The target is a DUF4142 domain-containing protein from Myxococcota, possibly just one domain of it. The site is a mostly helical surface of hydrophobic side chains, with polar and charged residues among them.

Target sequence: MATLVEKITAPDVHPQVIEGCMQLIESEVASKGGLSGAAVKAGYKVVKALKPGMIKSAVTKLLPDFATALQPMYEQSGASQAGADSGKKFSDYLVSNQEQAADALLTVTDAKAANASNKTLKKTYDRLRGGAKNHVTAAIPGLARTLGRFA

Starting binder, an 87-residue minibinder: DDEDEFEEFFRELGIDELFEILFEFLEENPPEFDKDGGGGSGVIAFFLLWLIFLEALEEGEDPEGIAEILAKILKALKEVLEEAKKQ

Predicted structure:
């Protein structure tokens, strides 16, 4: 019985999971229209030009921690025992329980902020953390679709 | 002219002040759900900014580089808004 993190970090799967996450980000940026979509595209271009690979590096580092944090939900969904339907069960469960999933992911980022040495950024994190849950919750369906392909 | 001063002003701010300006800007663009579950422009913008923040927390040794990225993002946002006014 493989854990979620073992499934998505398996050597023959892991590059595809990372690429899937990167394709999700690219697709989300590309699909947004209007003034706010232009703003997102402009900001994304700046990041890619100045720090190529930074977003991919961040995703690669966070994914194992997120998978570990989501393991209880992976088990609660029944996905760990579902065989061929495991990805769909997990994805559907995350979509049905988006706030719980968001809380799990924020536990990871809370721990990173607590261990950070930069006291100014830790204070900034604390001020911004309260509003983060709504945005992370809204991102869960895209994450669920991506992880469901491999879970 | 004022582009150089705009960029210079933001470079003199601390990285924490730059993050707060950008996150406050996102508060004016709250998340929107679409039927396909991808969320609106605010969701992906928040996620990208959050990833940059997490890198700043972990890498600590290049605050000037992160500040430059944030200042250029703010400049790019200003240009998008100004272009929109012309139409």
């Amino acid at each position: 019985m493989a854990t979620l993190v073992e499934k998505i970090t398996a050597p023959d799967v892991h590059p595809q999971v990372i690429e899937g996450c990167m394709q999700l980000i690219e697709s989300e940026v590309a699909s947004k229209g209007g003034l706010s979509g232009a703003a997102v595209k402009a900001g994304y271009k700046v990041v890619k030009a100045l720090k190529p690979g930074m977003i991919k590096s961040a995703v690669t580092k966070l994914l194992p921690d997120f998978a570990t944090a989501l393991q209880p939900m992976y088990e609660q969904s029944g996905a760990s025992q579902a065989g061929a339907d495991s990805g769909k069960k997990f994805s559907d469960y995350l979509v049905s329980n988006q706030e719980q999933a968001a809380d799990a992911l924020l536990t990871v980022t809370d721990a990173k902020a607590a261990n950070a040495s930069n006291k100014t950024l830790k204070k900034t994190y604390d001020r911004l953390r309260g509003g983060a849950k709504n945005h992370v919750t809204a991102a869960i369906p895209g994450l669920a679709r991506t992880l469901g392909r491999f879970a | 002219d004022d582009e150089d001063e705009f960029e210079e002003f933001f470079r003199e701010l601390g990285i924490d002040e730059l993050f707060e300006i950008l996150f406050e800007f996102l508060e004016e663009n709250p998340p929107e759900f679409d039927k396909d579950g991808g969320g609106g422009s605010g969701v992906i913008a928040f996620f990208l900014l959050w990833l940059i923040f997490l890198e700043a927390l972990e890498e600590g040794e290049d605050p000037e580089g992160i500040a430059e990225i944030l200042a250029k993002i703010l400049k790019a946002l200003k240009e998008v808004l100004e272009e929109a006014k012309k139409q």

All structures and outcomes here are computed, and none has been tested experimentally. Every mutation is in the binder, and each trial is compared with the parent sequence, meaning the best design up to that point.

Trial 1 changes leucine 51 to methionine and isoleucine 73 to tyrosine, and predicted binding strengthens greatly. Leu51 rests on target Ala58, while the longer, flexible methionine also reaches Ile55 and Leu62, plausibly filling that hydrophobic patch better. Tyr73 still covers target Gly43 and Val47, leaving Val46 to binder Ala76. Both mutations carry forward, though their contributions cannot be separated.

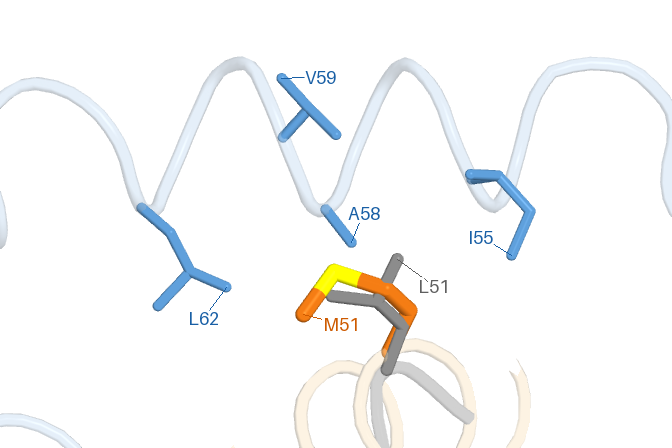
Leucine 51 to methionine near target Ile55, Ala58, Val59 and Leu62, with the old side chain gray, the new one orange and target residues blue. In every panel, a dashed line is a polar contact in that particular model; the text counts only contacts that most of the models share.

In trial 2, tyrosine 73 to asparagine with alanine 76 to valine should lower affinity sharply. No reliable bound arrangement emerges, so only the old contacts offer clues. Asparagine puts a small polar group where a ring covered target Gly43 and Val47, and valine may crowd target Ala42 and Val46.

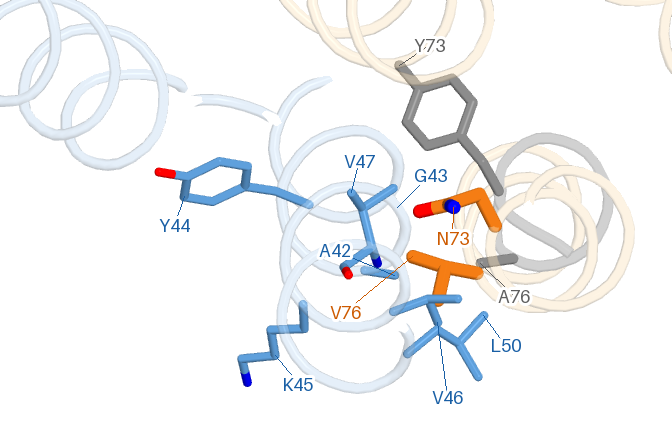
Tyrosine 73 to asparagine and alanine 76 to valine, overlaid on the earlier pose near target Ala42, Gly43, Val46 and Val47.

Trial 3 combines glycine 40 to leucine, valine 43 to alanine and leucine 48 to valine, rendering the binder much less potent in the prediction. Ala43 gives up valine's packing against target Ala138 and Ala139. Val48 still meets target Tyr44, and Leu40 only grazes the surface. Thinner hydrophobic packing may be the cost.

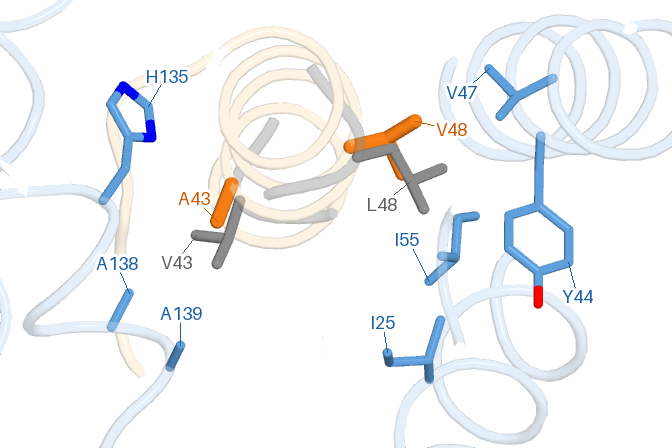
Leucine 48 to valine and valine 43 to alanine, with target Tyr44, His135, Ala138 and Ala139.

Trial 4's binder, bearing leucine 26 to methionine, leucine 48 to alanine, leucine 77 to histidine and alanine 84 to methionine, is expected to engage far less tightly. Its placement is uncertain. In the parent, these positions contact target His135, Tyr44, Ala39 and Leu35, respectively. Shortening Leu48 or making position 77 polar could each undermine that packing.

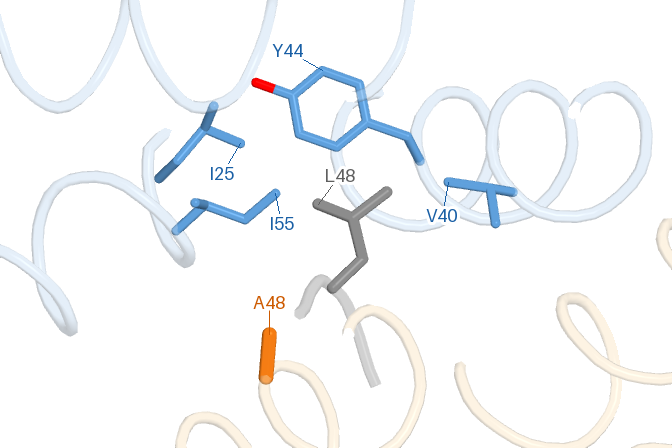
Leucine 48 to alanine, with target Ile25, Val40, Tyr44 and Ile55.

Trial 5 brings aspartate 1 to asparagine, glutamate 32 to threonine, phenylalanine 53 to isoleucine and lysine 72 to histidine, and the predicted effect is an improvement. Ile53 loses the ring's contact with target Leu121 but retains Thr124, Tyr125 and Leu128, so a compact branched chain appears sufficient. His72 stays on target Leu50, while Asn1 and Thr32 make little or no contact. Binder Asp4 gains hydrogen bonds to target Asn118 and Thr120. No single cause stands out, and the whole set joins the parent sequence.

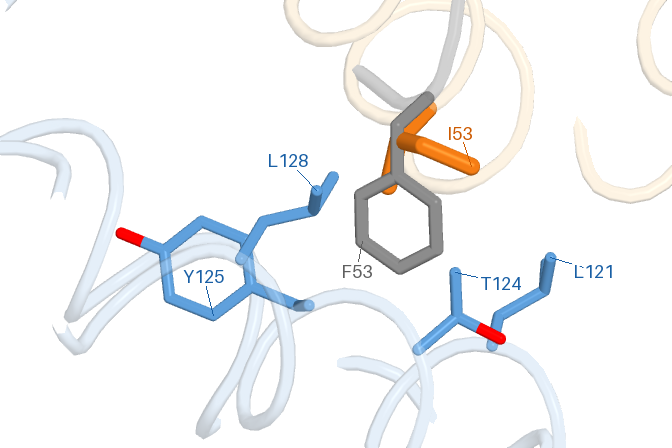
Phenylalanine 53 to isoleucine, with target Leu121, Thr124, Tyr125 and Leu128.

Following glycine 40 to leucine and serine 41 to leucine in trial 6, the target is predicted to be bound far worse. Ser41 hydrogen-bonds to target Ser36 and the Gly37 backbone, which leucine's side chain cannot do. The binder shifts, and both leucines only brush the target, suggesting that bulk fits poorly here.

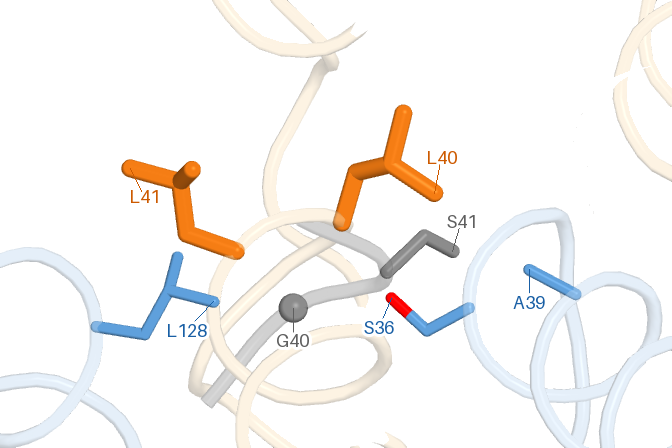
Serine 41 to leucine and glycine 40 to leucine near target Ser36, Ala39 and Leu128, with the old binder overlaid on the new pose.

In trial 7, isoleucine 53 to leucine, alanine 56 to isoleucine and isoleucine 69 to alanine weaken computed binding. Leu53 no longer packs against target Leu128, and Ala69 has only a glancing contact with target Lys51, where isoleucine packed. Ile56 meets target Leu121 just as alanine did, so its extra bulk apparently offers little compensation.

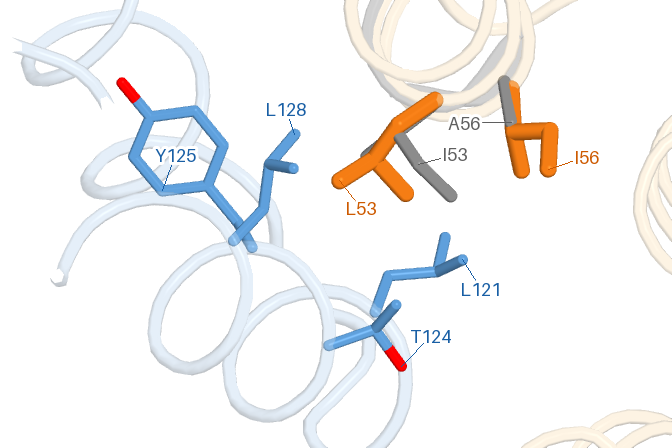
Isoleucine 53 to leucine and alanine 56 to isoleucine, with target Leu121, Thr124, Tyr125 and Leu128.

In silico, trial 8's serine 41 to leucine and glycine 42 to lysine should reduce affinity substantially. This time Leu41 does pack, against target Lys32, Ser36 and Gly37, but the serine's hydrogen bonds are again missing. Lys42, like glycine, only skims target His135. Greasy contact seems a poor substitute for those bonds, although the lysine could share the blame.

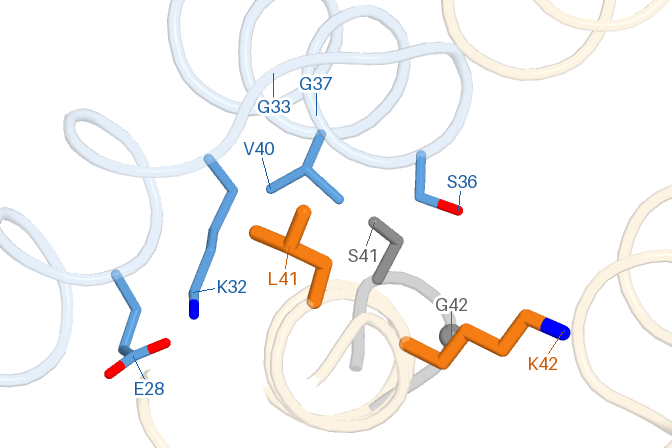
Serine 41 to leucine and glycine 42 to lysine, with target Lys32, Ser36, Gly37 and Val40.

Trial 9 makes glycine 39 to leucine, glycine 42 to glutamine, leucine 54 to histidine and leucine 81 to valine, leaving a much less potent binder by prediction. The pose moves, and position 39 loses its backbone hydrogen bond to target Lys32. His54 leaves target Leu62 and Thr109 for Lys112 and Leu121, while Val81 scarcely reaches target Leu35. New contacts, including a His54 hydrogen bond to the target Lys112 backbone and Gln42 against target Ser36, apparently cannot repay those losses.

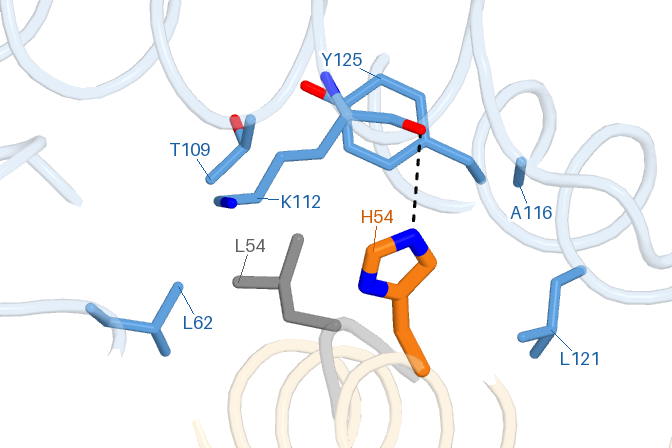
Leucine 54 to histidine, with target Leu62, Thr109, Lys112 and Leu121.

With phenylalanine 33 to asparagine and phenylalanine 47 to tyrosine, trial 10's binder is modelled to engage about as tightly as the parent. Position 33 is peripheral either way. Tyr47 keeps target Ile25, adds Ala139 and hydrogen-bonds to Glu28. A new hydrogen bond need not pay off, since polar groups must shed water to form it. The parent sequence stays.

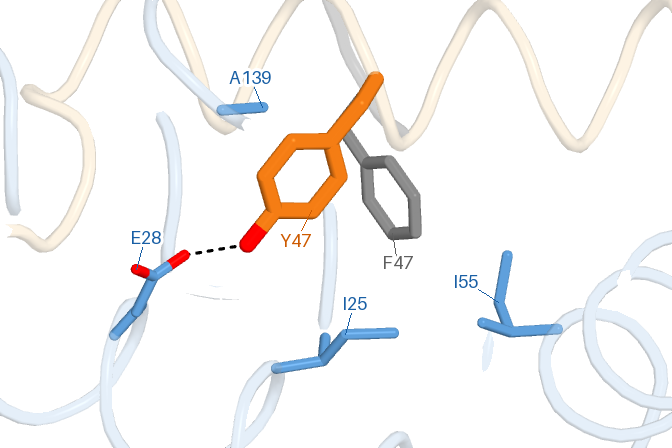
Phenylalanine 47 to tyrosine, with target Ile25, Glu28 and Ala139.

For trial 11, the computed effect of isoleucine 53 to leucine, glutamate 59 to glutamine and valine 80 to leucine is a large reduction in binding. Leu53 again lets go of target Leu128, this time gaining Leu121. Gln59 remains marginal, and Leu80 meets target Ala38 and Ala39 as valine did. These modest changes do not explain so large a drop.

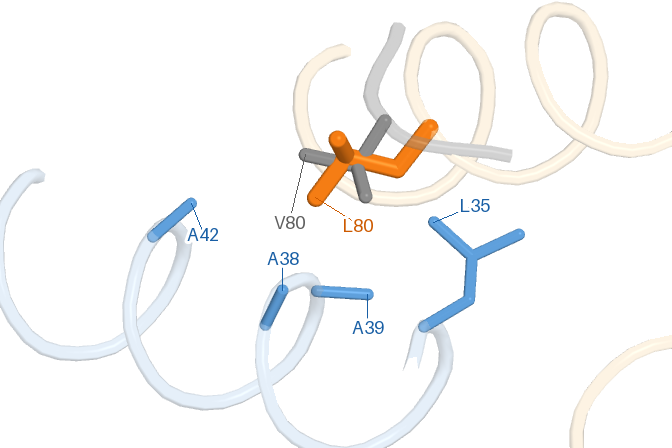
Valine 80 to leucine, with target Leu35, Ala38, Ala39 and Ala42.

After trial 12's aspartate 36 to lysine, glycine 42 to alanine, isoleucine 52 to phenylalanine and leucine 54 to phenylalanine, the target should be bound much worse. Position 36 loses its backbone hydrogen bond to target Arg145, where a lysine might be repelled. Phe54 keeps target Leu62 but trades Thr109 for Lys112. Phe52 and Ala42 gain no new partners. The rings may be too bulky for these spots.

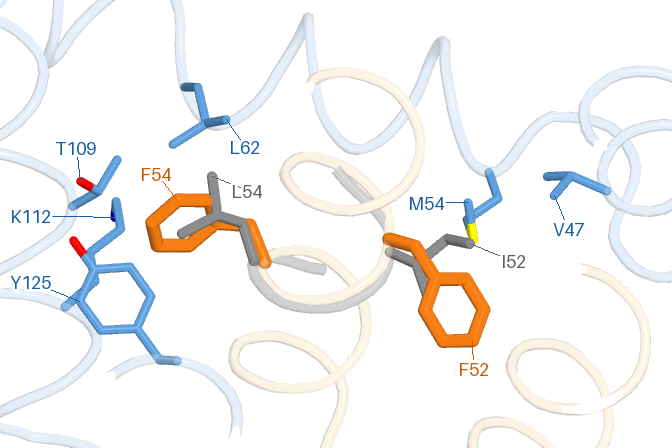
Leucine 54 to phenylalanine and isoleucine 52 to phenylalanine, with target Met54, Leu62, Thr109 and Lys112.

In trial 13, glutamate 7 to leucine, phenylalanine 19 to isoleucine, valine 43 to alanine and valine 80 to glutamate weaken predicted binding. Leu7 settles against target Thr120, but Ile19 loses target Thr124 and Ala43 retreats from target Ala138 and Ala139. Glu80 lays a charge against target Ala38, Ala39 and Ala42, which offer no countercharge, and that is probably costly.

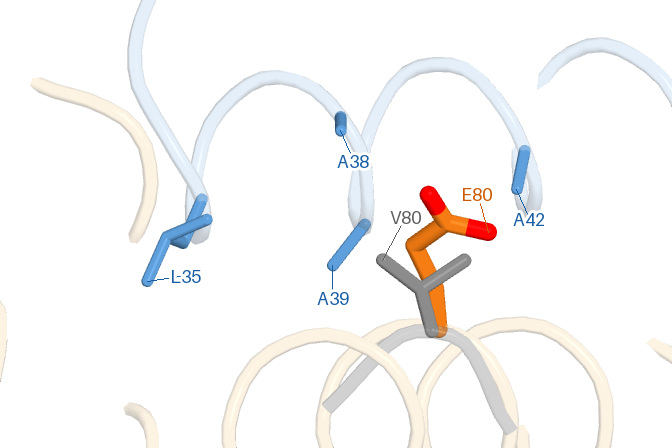
Valine 80 to glutamate, with target Leu35, Ala38, Ala39 and Ala42.

Trial 14's phenylalanine 19 to isoleucine, leucine 26 to phenylalanine, glycine 38 to alanine and leucine 48 to tyrosine should cut affinity heavily. The complex cannot be modelled with confidence. Larger rings might crowd target His135 and Tyr44, where Leu26 and Leu48 sat. Smaller and larger replacements for Leu48 have now both fared badly, though always alongside other mutations.

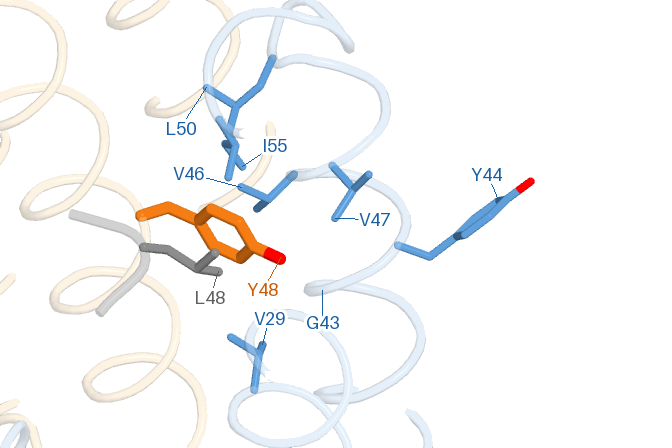
Leucine 48 to tyrosine, with target Val29, Tyr44, Val47 and Ile55.

In trial 15, phenylalanine 6 to asparagine, asparagine 29 to threonine, phenylalanine 46 to serine and histidine 72 to methionine make the binder far less potent in the model. Asn6 abandons target Asn118, Thr120 and Leu121. Ser46 keeps target His135 but loses Leu128 and Ala132. Thr29 drops a hydrogen bond to target Ser36, while Met72 stays on target Leu50. Stripping away the aromatic packing is the likeliest cause.

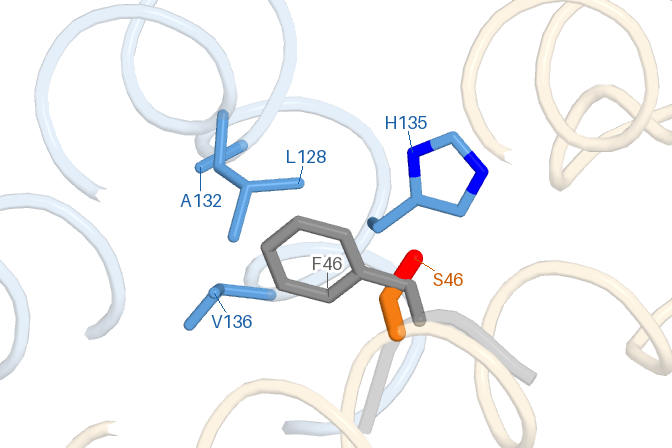
Phenylalanine 46 to serine, with target Leu128, Ala132, His135 and Val136.

Trial 16's binder, bearing phenylalanine 10 to tyrosine, phenylalanine 33 to leucine and glutamate 55 to valine, is predicted to engage more tightly than the parent. Tyr10 extends from target Thr120 to Leu121 and Thr124, hydrogen-bonding to the latter, which may explain some of the gain. Val55 stays on target Met54 while giving up glutamate's hydrogen bond to Ser57 and salt bridge with Lys61. Leu33 has no lasting contact. Binder Asp4 loses its hydrogen bonds, as in many weaker variants, so they seem dispensable. All three mutations are kept.

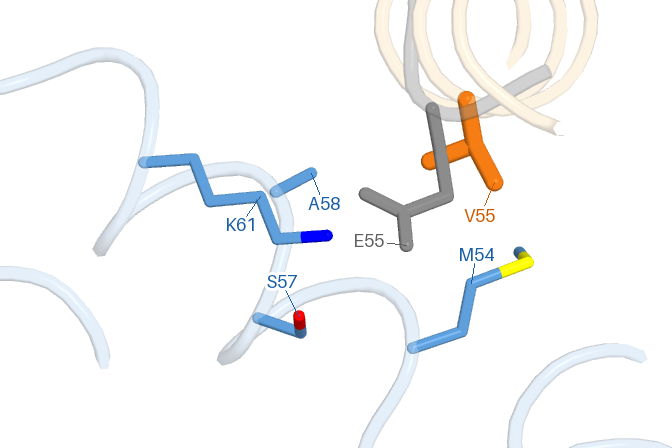
Glutamate 55 to valine, with target Met54, Ser57, Ala58 and Lys61.

The best design combines trials 1, 5 and 16. It has a confidently modelled interface and is predicted to bind far better than the start.

Final binder: NDEDEFEEFYRELGIDELFEILFEFLEENPPTLDKDGGGGSGVIAFFLLWMIILVALEEGEDPEGIAEILAHYLKALKEVLEEAKKQ

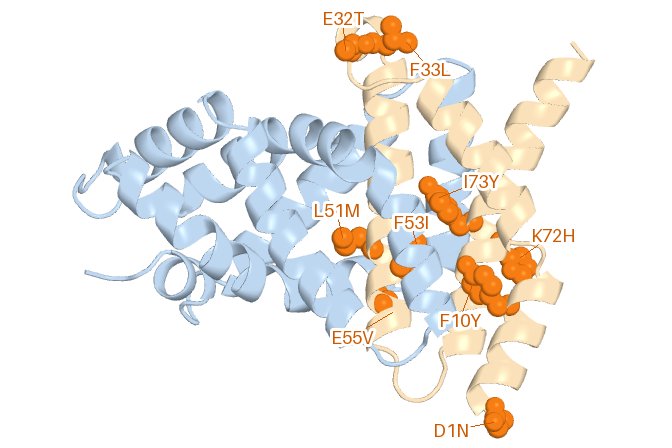
The final complex, with the target pale blue, the binder pale orange and side chains that differ from the start as orange spheres.

Bearing in mind that mutations always came in groups, the predictions favor a closely fitted hydrophobic third helix. It places aromatic Phe46 on target Leu128 and Ala132, Trp50 on target Phe66 and Leu106, and flexible Met51 on target Ile55, Ala58 and Leu62. Medium aliphatic chains suit its other positions: Leu48 on target Tyr44, Leu54 on target Leu62 and Thr109, and Ile53, in preference to leucine, on target Tyr125 and Leu128.

On the flanks, binder Phe6, Tyr10 and Phe19 cover the target between Asn118 and Arg127, with Asp16 and Glu20 pairing with that arginine. Binder Ile69, Tyr73, Leu77, Val80 and Leu81 supply largely nonpolar packing along target Leu35 to Met54. The predictions also favor a small hydrogen-bonding serine at binder position 41, with the neighboring glycines left alone. They argue against bulk in that stretch, shrinking the packed side chains at 43, 46 or 69, and putting polar or charged groups against the target's nonpolar patches.